Scientist: The surface our minibinder covers on the RNA polymerase sigma factor SigW is mostly helical, with hydrophobic side chains lying among polar and charged ones. The binder has 63 residues and meets it with two helices.

The target sequence is: MAEAETELVQSCLGGDNSAFAGLLELYQDRIYSFALRLLKDPVAAEEAAQEAFVKAFRGLSSYNKAYPFSSWLFRIAHNACMDALRAGNRTVSLDGEDFPDLPDLSAGVETKVSESLDSEHIEAMLASLPPIYSEVLLLAYRENMGPAEIAVVIGAPEGTVKARLYRARELVKVKLYRGGGATV

The starting design is: MDDFSEEQIEELRKNIKEYFRIFRKYREISRRFRGSRRFHRLFRRFLASALSRILSTMARLQQ

Modelled complex:
């Protein structure tokens, strides 16, 4: 699970640049999907993901192996997303070319089409939550991270992460049970 | 230890941007042609070409 990833990281530190390309392939869709969840803007999310990989390359020799590589990389991505949120409000659409009529290039590849229907419900549910809840749920369920790893990613105490996960799960249960509260 | 000029970092950023552009198209097209091994092999070659440019940039940055 992490063994191929660990070998790629070791190779990068040993000077094998082809290993960084492997890390890019392994993570680019996962990092983009994370950024899209936070920013809810495909253009900004792609830019944040690109910047995260640039920063990861520059900092790879400083990566501390005491921590999981995925946690380190997602932390860099999280920071790039926060920077984009601050900058996105200033750089939005003064030129009028901010949304060309592109073919619809959407979400990462799912392995099975029949399973994507349930995935789309979960993704829509998560997209309806405030980012502080949706980010911890995404990291827990999509990236299979425990609270300690999530704490590293978002720069928050582990107890805060546990509380947010609890609250986020409660919000999801309410939305699933009531179908978004439509009948009240 | 390894100092990178702004121009070198911008070259890397440009190549990573092109990789993301190709992968974005791959995601859309693979949804339409998800059972076609031939089509996926073709796009993997495009991705490999974009990765080769990233590798060339990284080799220069590490020297």

Colleague: All the structures here are modelled, and the effects on binding are predicted by scoring those models, not measured.

Scientist: What does K14E, in the binder's first helix, do?

Colleague: It ranks about the same as the starting design, which remains our baseline. The binder shifts, but neither lysine nor glutamate keeps a steady hold on the target, which may be why reversing the charge matters so little.

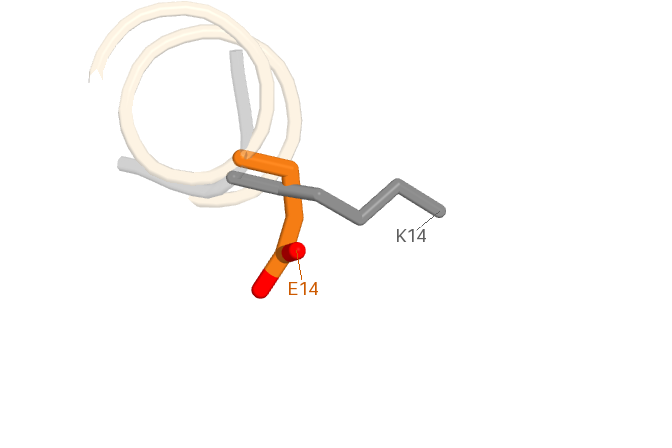
K14E, with no target residue near enough to draw; close-ups show the old side chain in gray, the new in orange and target residues in blue. The close-ups each come from a single predicted structure, whose polar contacts are dashed; the text counts only contacts that most of the models share.

Scientist: What about R13H+E28N, in the same helix?

Colleague: That variant is a far poorer predicted binder. Binder R13 normally forms a salt bridge with target E51 and rests against V54, while binder E28 has no lasting partner. Histidine is shorter and mostly uncharged, so it could lose that bridge, but the variant cannot be placed reliably and neither change is isolated.

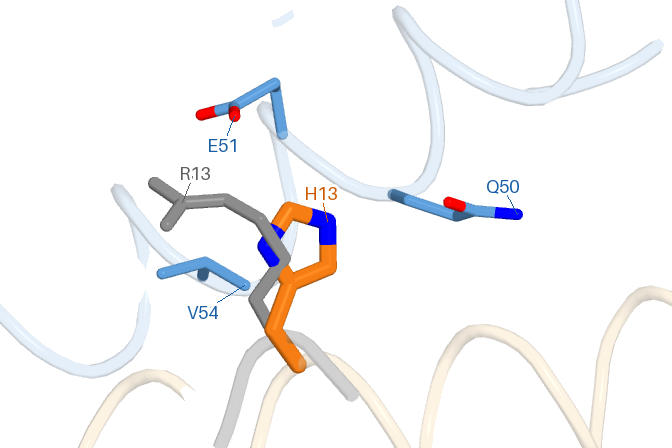
R13H beside target Q50, E51 and V54.

Scientist: And L12D on its own?

Colleague: It ranks far worse. The leucine lies against target F57, and with aspartate no dependable binding arrangement emerges. Burying a charge beside an aromatic ring is probably costly.

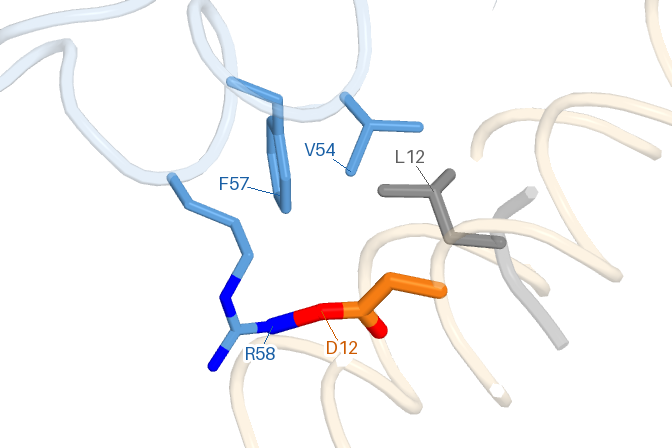
L12D with target V54, F57 and R58.

Scientist: How does Y19R+A59G fare, with one change in each helix?

Colleague: The modelled interface deteriorates. Arginine keeps the tyrosine's contacts with target L24 and Q28, and adds contact with E25 and a hydrogen bond to Q28. Glycine loses the alanine's faint touch on target N17. The binder also shifts, parting its L51 from target E25 and its M58 from target N17 and F57. Those losses may outweigh the new bond, and glycine can loosen a helix, but either change could be responsible.

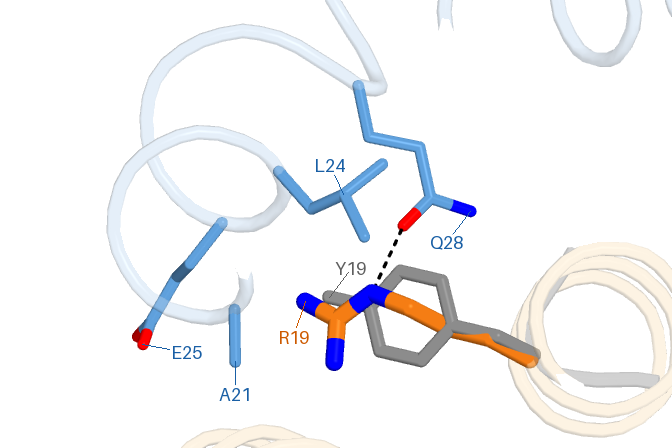
Y19R near target A21, L24, E25 and Q28.

Scientist: What happens with F20Q in the first helix?

Colleague: It is expected to be a much weaker binder. Binder F20 nestles among target Q28, E46, A49, Q50 and F53. With glutamine the binder's placement is uncertain, and a flexible amide presumably cannot replace that broad nonpolar ring.

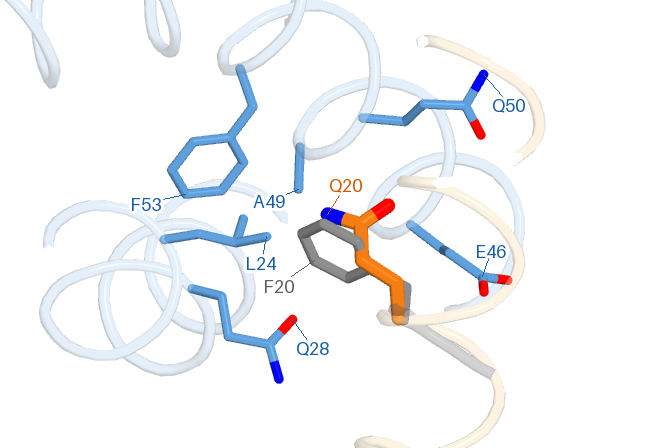
F20Q among target Q28, E46, A49, Q50 and F53.

Scientist: And F20T?

Colleague: It is far inferior by the score, with no trustworthy bound structure. Threonine is short and branches near the backbone, so it likely leaves much of the ring's space empty.

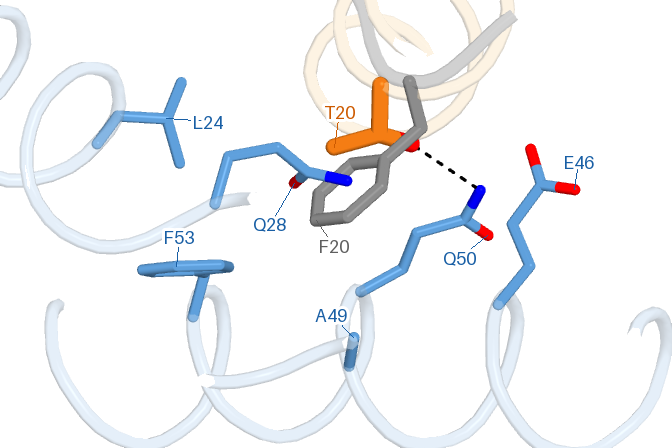
F20T facing target A49, Q50 and F53.

Scientist: What about F20L+R27F, both in that helix?

Colleague: This pair ranks worse. Leucine still meets target A49 and Q50, but not Q28, E46 or F53, and binder F27 loses the arginine's contact with target Y32. As the binder shifts, its R13 reaches target Q50, its R24 reaches Y32 and its Q62 hydrogen-bonds to N17, while its L55 leaves target S18. Leucine seems a partial substitute for the ring, though the second change clouds that reading.

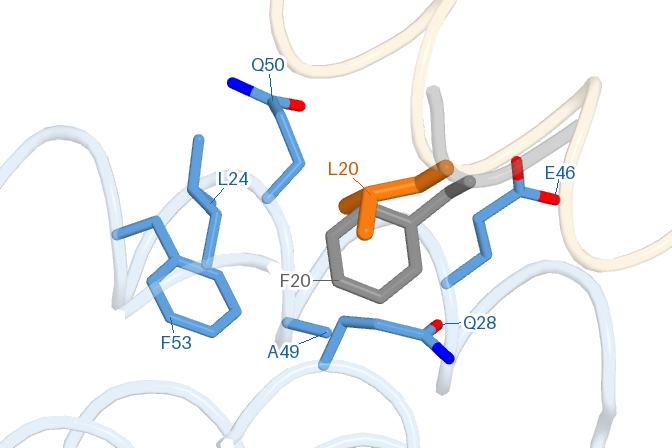
F20L with target Q28, E46, A49, Q50 and F53.

Scientist: How does F20S compare with the baseline?

Colleague: It is a much poorer predicted binder, and where it sits is unclear. A tiny polar serine probably supplies little of the phenylalanine's packing against target A49 and F53.

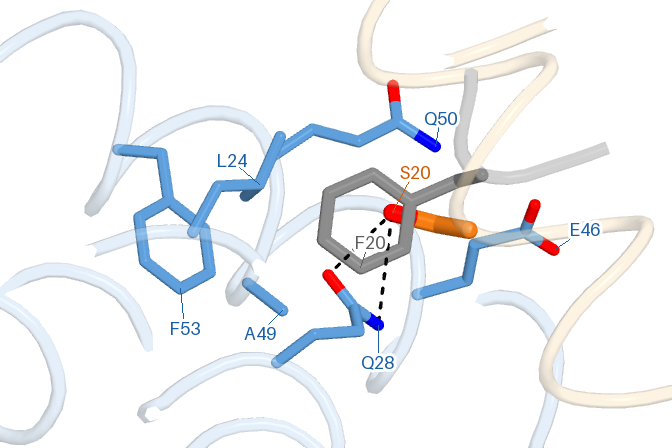
F20S opposite target A49, Q50 and F53.

Scientist: What comes of R24K+L51N?

Colleague: It is inferior by the score. In the baseline, binder R24 forms a salt bridge with target E46, and binder L51, on the second helix, lies against target A21, L24 and E25. Lysine keeps the charge with a different reach, while asparagine makes a nonpolar contact polar. Either might hurt, and the variant's structure is too uncertain to say more.

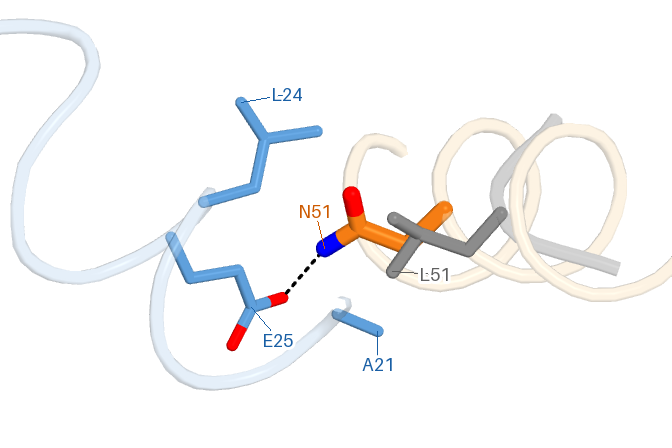
L51N beside target A21, L24 and E25.

Scientist: And F20D+R34F?

Colleague: It ranks far worse and finds no convincing fit. Binder R34, in a loop, has no steady target contact to lose. Aspartate removes the ring and could repel target E46, a plausible cause, although R34F may contribute.

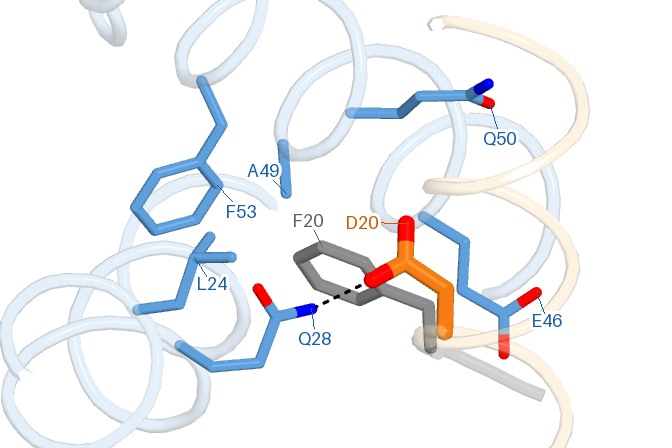
F20D near target E46, A49, Q50 and F53.

Scientist: What does F4W+K25N do?

Colleague: That variant is expected to be a weaker binder. Binder F4, in the opening loop, touches target F57, whereas tryptophan meets R58 instead and the binder shifts. Binder position 25, in the first helix, has no stable contact either way. The larger ring may fit less well, but its effect is not isolated.

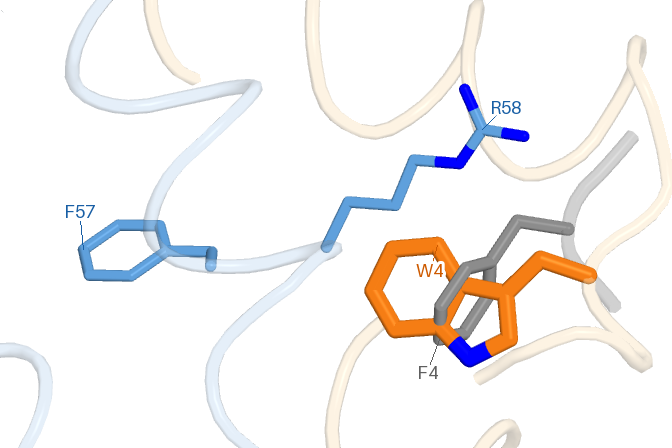
F4W with target F57 and R58.

Scientist: How about I16Y, in the first helix?

Colleague: By the score, it is far inferior. The isoleucine fits against target Q50, F53 and V54. Tyrosine may be too bulky for that space, though there is no reliable structure to confirm a clash.

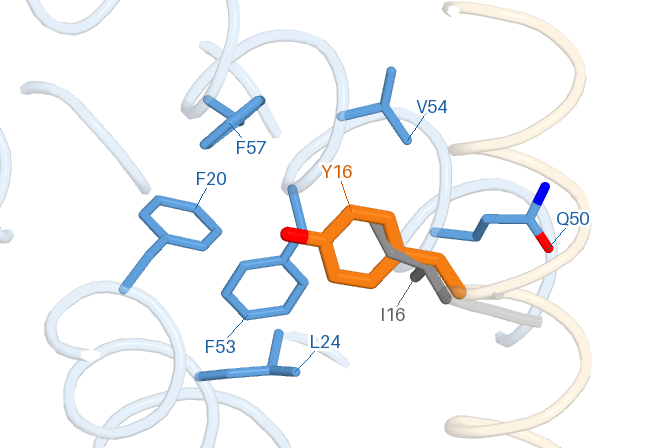
I16Y among target F20, L24, Q50, F53, V54 and F57.

Scientist: And Y19E?

Colleague: It is expected to be a far weaker binder, and its position on the target is unresolved. Glutamate removes the ring that covers target L24 and Q28, and its charge may be unwelcome near target E25.

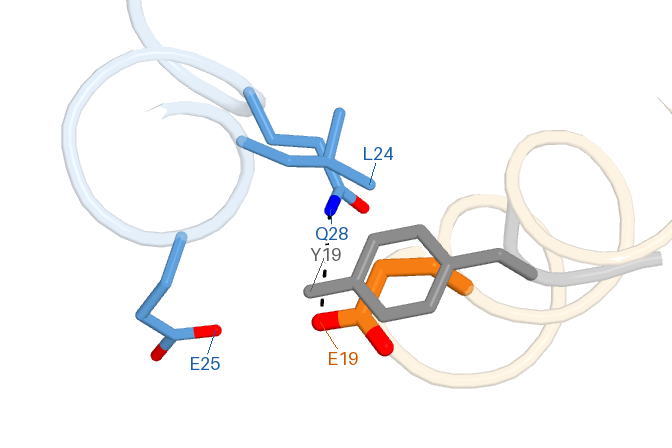
Y19E beside target L24, E25 and Q28.

Scientist: Where does F20R+M58F land?

Colleague: It ranks far worse, without a well-defined complex. Binder M58, on the second helix, originally touches target N17, F20 and F57, with a backbone hydrogen bond to N17. A rigid ring may fit poorly there, while arginine brings a charge into the site that binder F20 fills. Their effects cannot be separated.

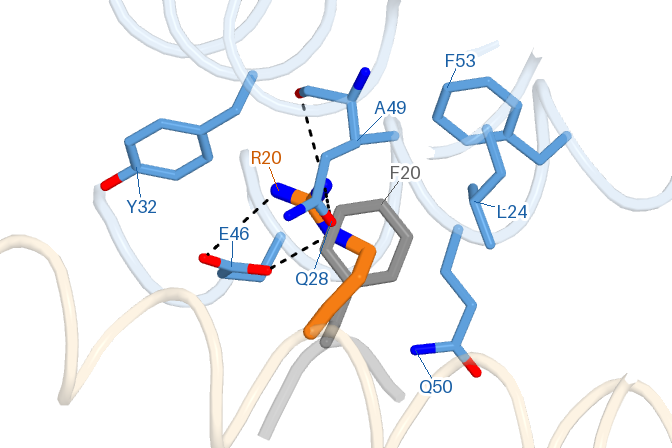
F20R among target Q28, Y32, E46, A49, Q50 and F53.

Scientist: What about L55R+Q62S, in the second helix and the loop after it?

Colleague: The modelled interface improves, and this pair becomes the baseline. Binder Q62 simply touches target N17, whereas serine also hydrogen-bonds to the backbone of target G15 and N17. Arginine keeps the leucine's contacts with target S18 and A21 but loses N17. The binder shifts, so its I54 gains target A21 and its I16 loses F53. A short hydroxyl side chain may suit the backbone around this target loop, but neither change earns the credit alone.

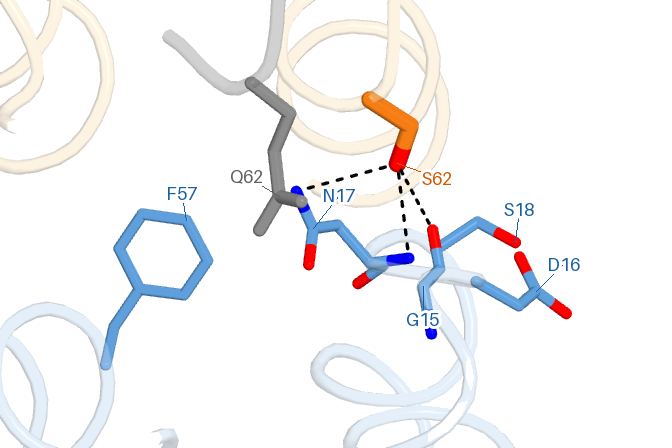
Q62S with target G15, D16, N17 and S18.

Scientist: And M58L on that baseline?

Colleague: It is a far better predicted binder, and the change is kept. Leucine retains the methionine's contacts with target N17, F20 and F57 and adds S18 and A21. Its compact, branched shape probably fills this patch more snugly, with less flexibility to give up. The gain comes even though binder F23 loses contact with target D29, and binder I54 with target A21.

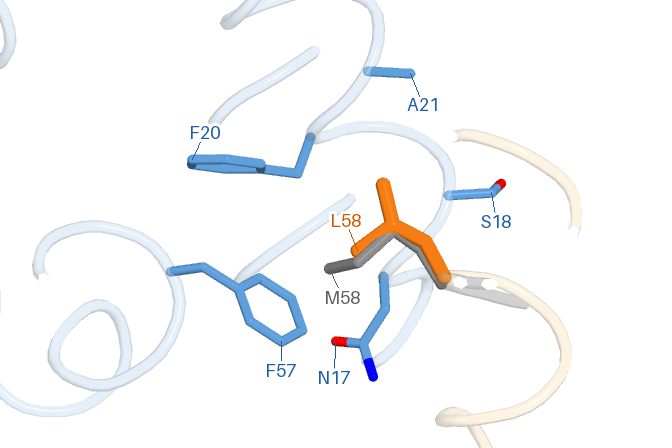
M58L among target N17, S18, F20, A21 and F57.

Scientist: Which design is best overall?

Colleague: The one carrying L55R+M58L+Q62S. It ranks far better than the start, and its interface is predicted with confidence.

Its sequence is: MDDFSEEQIEELRKNIKEYFRIFRKYREISRRFRGSRRFHRLFRRFLASALSRIRSTLARLSQ

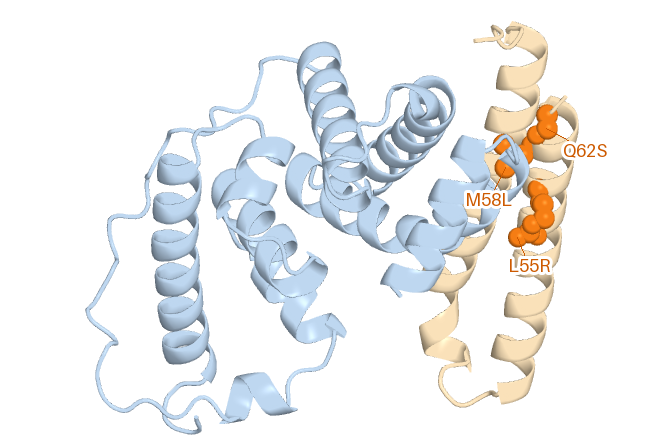
The whole final complex, with the target pale blue, the binder pale orange and the side chains changed by L55R+M58L+Q62S as orange spheres.

Scientist: So what does this target want from a binder?

Colleague: The predictions favor a well-fitted hydrophobic face on the first helix: binder F20 against target A49, Q50 and F53, binder L12 against target F57, binder I16 against target Q50, and binder Y19 over target L24 and Q28. Binder R13 and R24 supply salt bridges to target E51 and E46, though the case for keeping them rests on paired changes.

Toward the binder's other end, the predictions favor leucine at 58, against target F20, A21 and F57. They also favor binder R55 and S62 together, with the serine bonding to the target's backbone. They argue against acidic side chains at binder positions 12 and 19, a bulky tyrosine at 16, and small or polar replacements for the ring at 20.